# Side-chain swaps in an antibody Fv against a colicin/pyocin immunity protein

The target was a colicin immunity protein / pyocin immunity protein from Gammaproteobacteria.

Target sequence: MSRDKLIKLILKIQGNEGTEEETDADIDLLVNSVLDPEAVDYIFHHEWTADFIADKIISYTPMVL

Starting Fv, with heavy (HC) and light (LC) chains each numbered sequentially: VH: QVQLVQSGAEVKKPGSSVKVSCKASGGSIDGPTISWVRQAPGQGLEWMGWIAALVGKANYAQKFQGRVIITADESSNTAYMELNSLKSEDTAVYYCAKVSKTVDRRGGSYATIYMDIWGQGTMVTVSS VL: DIVLTQTPLSLPVSLGDQASISCRSSQSLLDSYGNNRLHWYLQKPGQSPKLLIYKGSDRASGVPDRFSGSGSGTDFTLKISRVEAEDLGVYFCSQGNPYSPITFGAGTKLELK

Predicted complex (target, then binder):
Amino acid sequence: MSRDKLIKLILKIQGNEGTEEETDADIDLLVNSVLDPEAVDYIFHHEWTADFIADKIISYTPMVL
Amino acid sequence: QVQLVQSGAEVKKPGSSVKVSCKASGGSIDGPTISWVRQAPGQGLEWMGWIAALVGKANYAQKFQGRVIITADESSNTAYMELNSLKSEDTAVYYCAKVSKTVDRRGGSYATIYMDIWGQGTMVTVSS
Amino acid sequence: DIVLTQTPLSLPVSLGDQASISCRSSQSLLDSYGNNRLHWYLQKPGQSPKLLIYKGSDRASGVPDRFSGSGSGTDFTLKISRVEAEDLGVYFCSQGNPYSPITFGAGTKLELK
């Protein structure tokens, strides 16, 4: 997926543009589409732009033993 | 209703490579994380790695680091697992599987990871 | 890596028997929200694995209520109240800690006596 698709998804979650069910579905899509386990925290526990959040998710380096 | 359909069985010589495909239907490959798991004859399941096609990132089990390459192609809605420098011990059925991740709360980390939809498997036989 | 130890490795049964399969983890699989990161799969002969139980006790879609999962932390049990022929195969437990590699138990083969 392009960086633009990720930014649009983050903006949609941040803007709370749909029903609560639609927002929950967007969060599930995000969680299942990225490797960064903290992706949702970036949206709800920081005042970061969607651009910054997307770049942080894309730059995530998985740590596996 | 995602379905995962894998490429057919392969017979390979030691030292060669194999590339197994996993085509998604009923959903986009770049939506879910796709995991690869293998099973040697009469043996248990061994996780190899996974890919999040959305962000183009793969992660590998340490045992396979350096020999496995997991990729995805959005245009063909297909994930791939390539295993290099094949040995007889690599004889196995190779599965792709859709990963499901649950979130306990908004703003928290993932609660747990499991595989809810599996491909049919691809037998790879490595023999001289 | 988190090690999962299944017992028994082979479980001979008659149809209609109750069956019980154990999975023990080298580390607690209980998260801070009370969820267990332990899952069960059934692999029938000649088939791919299928999800049976997730999060310790939740049945996957279409799984009959004769299957139940229990336990917490490090000790988990899968029970089948009345074994049917379609239940024969190999049962695997798996753990899904998001910060560790996915690992599986060695499997328990449920087979007819």

Every structure and outcome here was predicted by computation, and none was measured.

## Round 1

HC P32Y/T33N with LC R37L was predicted to strengthen binding, and this design became the parent sequence. HC Asn33 kept threonine's hydrogen bonds to the backbone of target Asn32, which HC Tyr32, like proline, only grazed. LC position 37 had no stable contact either way. A backbone hydrogen bond to target Ser33 moved from HC Gly31 to HC Asp30, but the contacts offered no clear explanation.

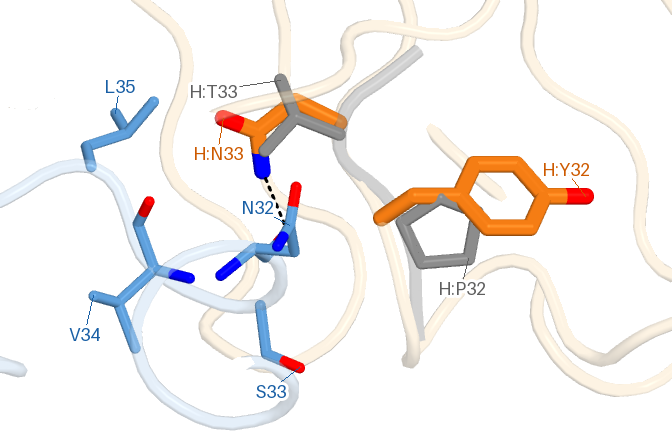
HC P32Y/T33N beside target Asn32, Ser33, Val34 and Leu35, with old side chains gray, new ones orange and target residues blue. Throughout, dashed lines are the polar contacts of just the one model drawn; the text counts only contacts that most of the models share.

## Round 2

HC N59V/R106H with LC P101W left predicted binding about the same and was not kept. HC Val59 still lay against target Pro62 but traded target Leu65 for Leu35. LC Trp101 met target Leu65 as proline had, and neither residue at HC position 106 engaged the target steadily.

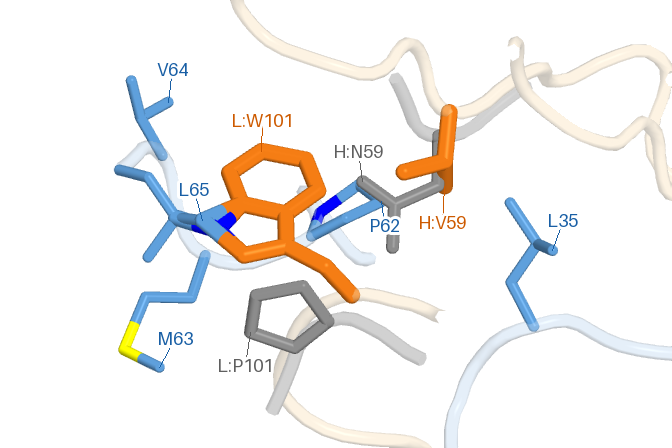
HC N59V and LC P101W near target Leu35, Pro62 and Leu65.

## Round 3

HC L54F/V99T/K101F was predicted to weaken binding and was discarded. Lacking lysine's amino group, HC Phe101 lost the hydrogen bonds to the backbone of target Val31 and Val34. HC Phe54 repacked and gave up a backbone hydrogen bond to target Ser2, while HC position 99 stayed marginal. The salt bridge from HC Asp30 to target Lys5 also disappeared. These polar losses probably outweighed the new packing.

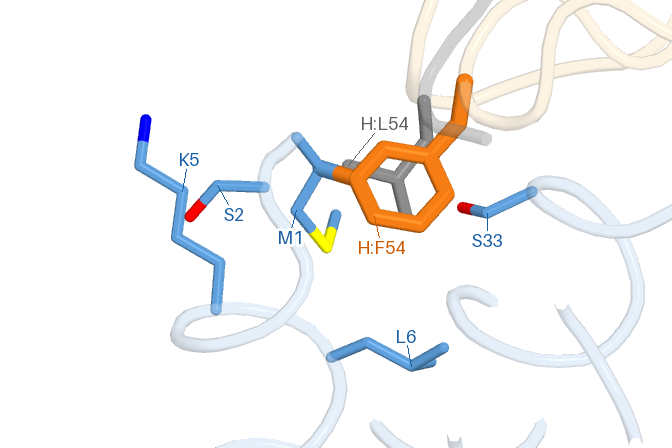
HC L54F among target Met1, Ser2, Lys5, Leu6 and Ser33.

## Round 4

With HC L54P/V55T/R106K, predicted binding diminished sharply, so the parent sequence stood. The complex could not be modelled reliably. HC Leu54 had rested against target Ser2, Lys5 and Ser33, whereas the other two positions had made little or no contact. Proline, which restricts the backbone and lacks an amide hydrogen, may have distorted CDR-H2.

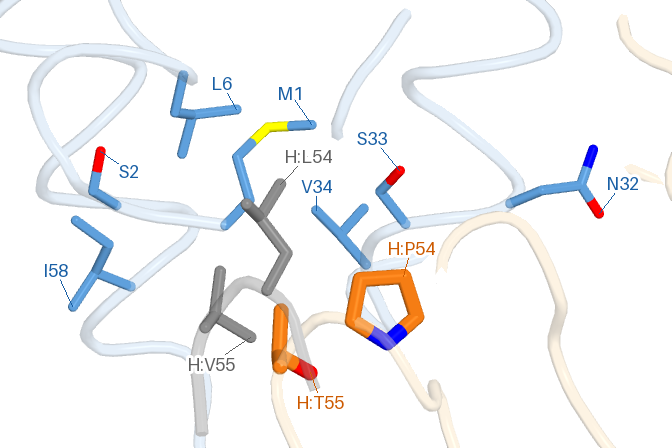
HC L54P/V55T near target Ser2, Leu6, Ser33, Val34 and Ile58.

## Round 5

HC S100R/A111L was predicted to boost binding, and both swaps were carried forward. Where serine had merely brushed target Asn32, HC Arg100 hydrogen-bonded to it and formed a salt bridge with target Asp28. HC Leu111 reached farther than alanine, nestling against target Val31 and Pro37. Charge pairing and hydrophobic burial could each have helped, although HC Lys101 lost its hydrogen bond to target Val31.

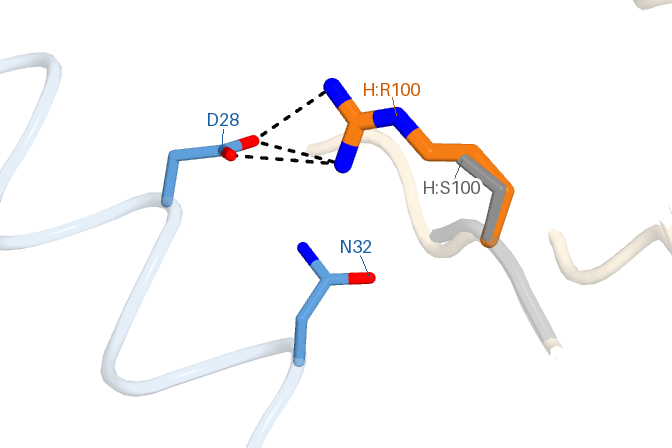
HC S100R with target Asp28 and Asn32.

## Round 6

HC R100K/K101Y with LC Y99E greatly weakened predicted binding and was dropped. No dependable model of the complex emerged. The swaps removed the arginine paired with target Asp28, the lysine bonded to target Val34, and the tyrosine that contacted target Pro37 and Glu38. LC Glu99 might have been repelled by target Glu38, but no single cause was isolated.

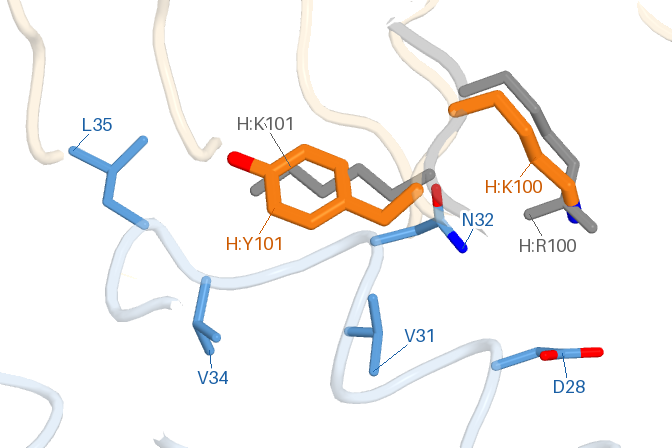
HC R100K/K101Y near target Asp28, Val31, Asn32 and Val34.

## Round 7

HC D30L/L54E/S109Y was predicted to diminish binding substantially, and the parent sequence was retained. Uncharged HC Leu30 could not keep the salt bridge with target Lys5, and HC Tyr109 lost serine's hydrogen bond to target Asp41. HC Glu54 exchanged contacts with target Ser2 and Lys5 for Met1 and Ser33. Fresh contacts from HC Lys57 and Asn59 apparently did not compensate.

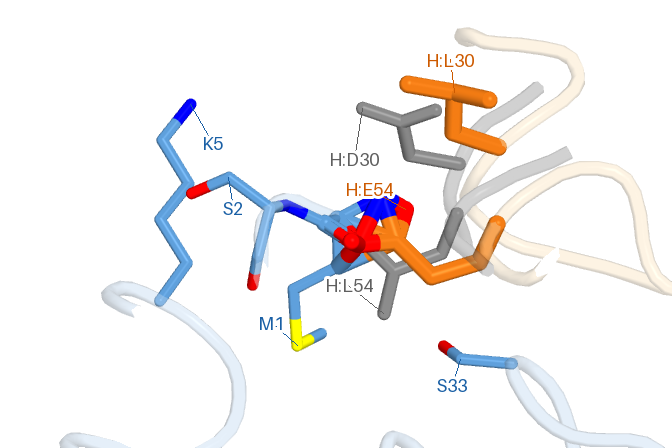
HC D30L/L54E beside target Met1, Ser2, Lys5 and Ser33.

## Round 8

LC D58N made no appreciable difference to predicted binding and was not adopted in this round. It removed a negative charge from CDR-L2, where neither aspartate nor asparagine touched the target consistently.

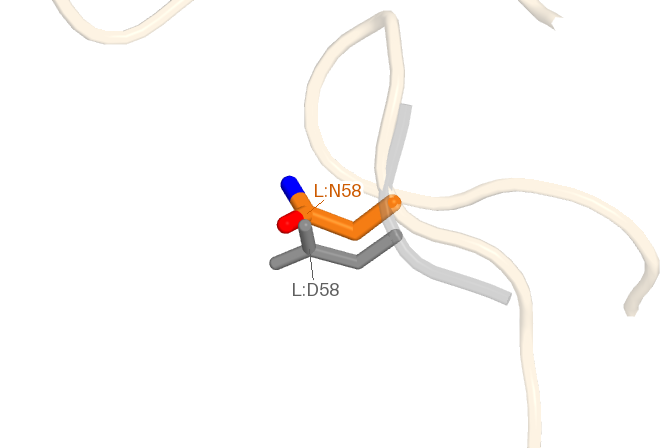
LC D58N, with no target residue close enough to draw.

## Round 9

For HC A52L/K101Y/V103M, binding was predicted to weaken severely, and the swaps were rejected. The binder's placement became uncertain. In the parent sequence, HC Ala52 had sat against target Val34 and Leu35, and HC Lys101 and Val103 against target Val31. All three replacements were bulkier, so crowding was a plausible cause, as was the loss of lysine's amino group.

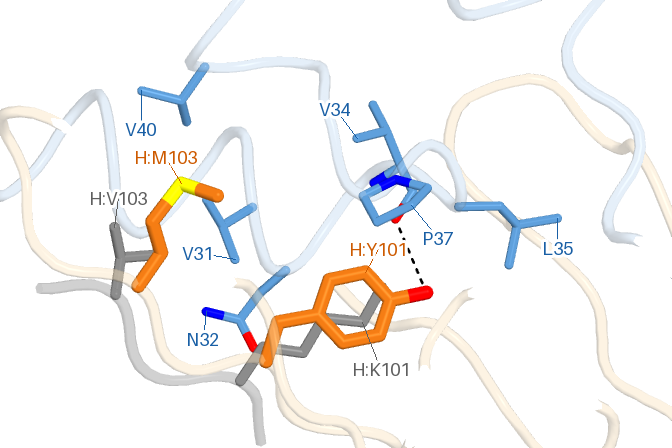
HC K101Y/V103M near target Val31, Asn32, Val34 and Pro37.

## Round 10

After LC D31N, predicted binding was essentially unchanged, and the parent sequence stayed as it was. This CDR-L1 position had no lasting target contact with either the acid or the amide.

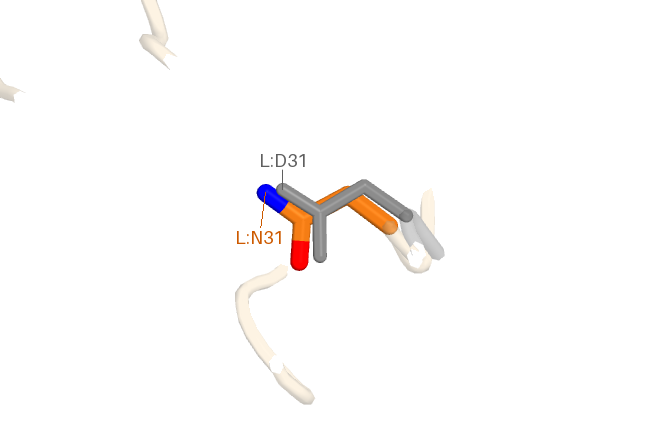
LC D31N, with no target residue near enough to appear.

## Round 11

HC M115L with LC D31N/D58N was predicted to strengthen binding, and all three swaps entered the parent sequence. None of these positions held the target steadily before or after, so contacts did not explain the gain. Because each LC swap had been neutral alone, the benefit presumably came from HC Leu115 or from the combination.

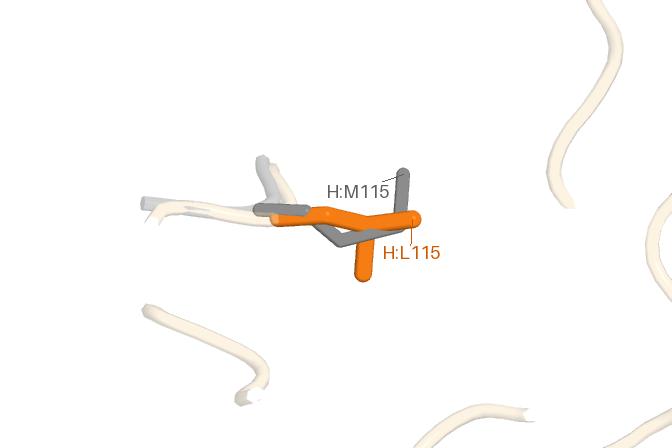
HC M115L, with no target residue within drawing range.

## Round 12

HC W50Y boosted predicted binding and was kept. Tyrosine leaned on target Leu35 as tryptophan had, but its surroundings changed. HC Asn33 gained a hydrogen bond to the backbone of target Val34, and HC Lys57 to those of target Ile58 and Tyr60, while HC Asn59 and Lys101 lost some packing. The smaller ring may have let these polar groups settle closer to the target.

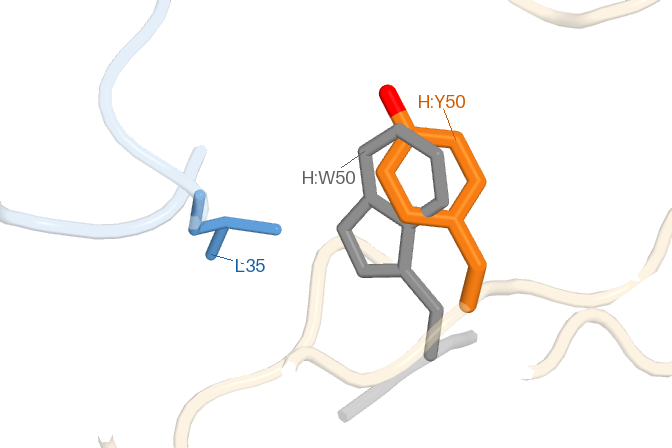
HC W50Y with target Leu35.

## Round 13

HC Y32L/N33V/Y50W was predicted to diminish binding and was set aside. HC Val33 lay against target Ser33 and Leu35 but lost asparagine's hydrogen bonds to target Asn32 and Val34. HC position 32 remained peripheral. HC Trp50 still met target Leu35, yet it undid the previous round's swap, so valine could not be blamed alone.

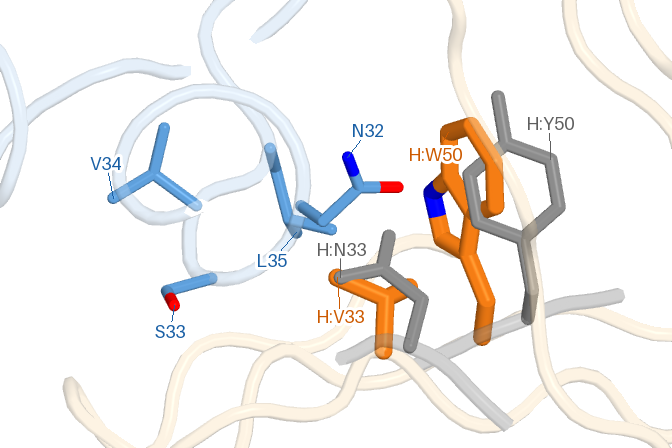
HC N33V/Y50W beside target Asn32, Ser33, Val34 and Leu35.

## Round 14

With HC G31D/N59S, predicted binding held about level, and neither swap was retained. Unlike glycine, HC Asp31 formed a salt bridge with target Lys5 and pressed against target Leu29. HC Ser59 kept a hydrogen bond to the backbone of target Met63 but no longer packed against target Leu35. HC Asn33 and Tyr60 each lost a hydrogen bond, so gains and losses may have cancelled.

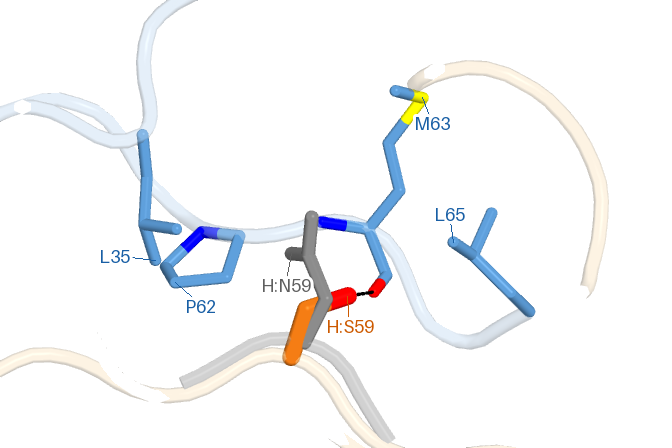
HC N59S near target Leu35, Pro62, Met63 and Leu65.

## Round 15

HC K101I/G107K with LC S100H was predicted to weaken binding greatly and was not carried forward. HC Ile101 preserved the packing against target Val31 and the backbone hydrogen bond to target Asn32, but could not donate lysine's bond to the backbone of target Val34. The other two positions only skimmed the target before and after. The lost bond was therefore a likely contributor, and a salt bridge gained between HC Glu74 and target Lys5 did not rescue the design.

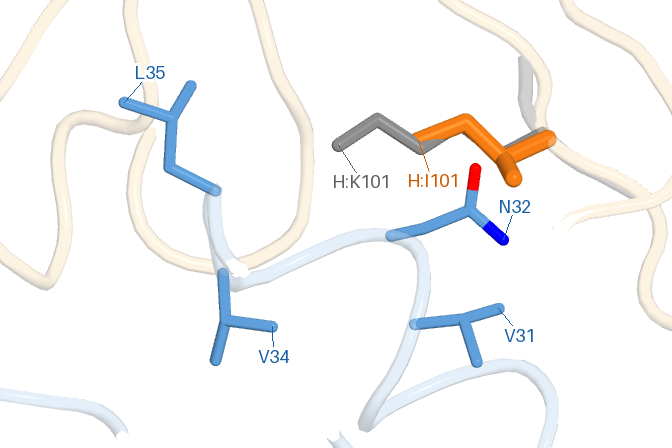
HC K101I with target Val31, Asn32, Val34 and Leu35.

## The final design

The best design came from round 12 and was predicted to bind far more strongly than the start. It carried HC P32Y/T33N/W50Y/S100R/A111L/M115L and LC D31N/R37L/D58N.

Final sequence: VH: QVQLVQSGAEVKKPGSSVKVSCKASGGSIDGYNISWVRQAPGQGLEWMGYIAALVGKANYAQKFQGRVIITADESSNTAYMELNSLKSEDTAVYYCAKVRKTVDRRGGSYLTIYLDIWGQGTMVTVSS VL: DIVLTQTPLSLPVSLGDQASISCRSSQSLLNSYGNNLLHWYLQKPGQSPKLLIYKGSNRASGVPDRFSGSGSGTDFTLKISRVEAEDLGVYFCSQGNPYSPITFGAGTKLELK

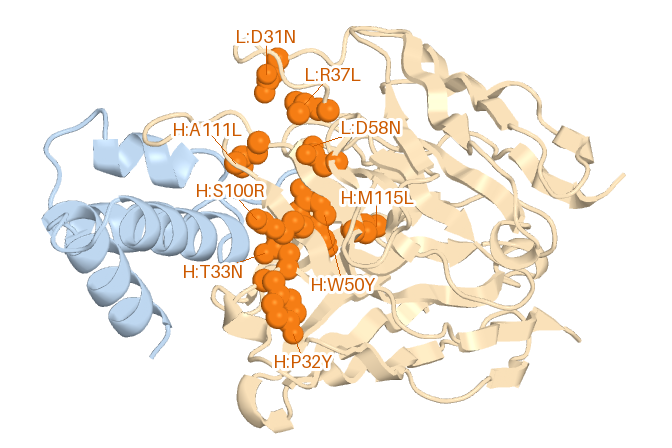
The final complex, with the target pale blue, the binder pale orange and side chains that differ from the start as orange spheres.

## What the target wanted from a binder

The predictions favored hydrogen-bond donors facing the target backbone from Asn32 to Val34, supplied by HC Asn33 and Lys101. Nonpolar packing surrounded them, with HC Tyr50 and the small Ala52 on target Leu35, and HC Leu111 and LC Tyr99 on target Pro37. Tyrosine over tryptophan at HC position 50 was the only gain traced to a single swap.

Complementary charges flanked this center in the confidently modelled final complex: HC Asp30, Arg100 and Arg106 paired with target Lys5, Asp28 and Asp24, respectively, although the last pair was absent from some intermediate models. HC Leu54 covered target Ser2 and Leu6, while HC Lys57, Asn59, Tyr60 and Gln62 hydrogen-bonded to the target's C-terminal backbone.

The predictions argued against aromatic or aliphatic replacements for HC Lys101, against phenylalanine, proline or glutamate at HC position 54, and against nonpolar residues at HC positions 30 and 33, though each was tested only alongside other swaps. Overall, they favored adding contacts while keeping these polar anchors in place.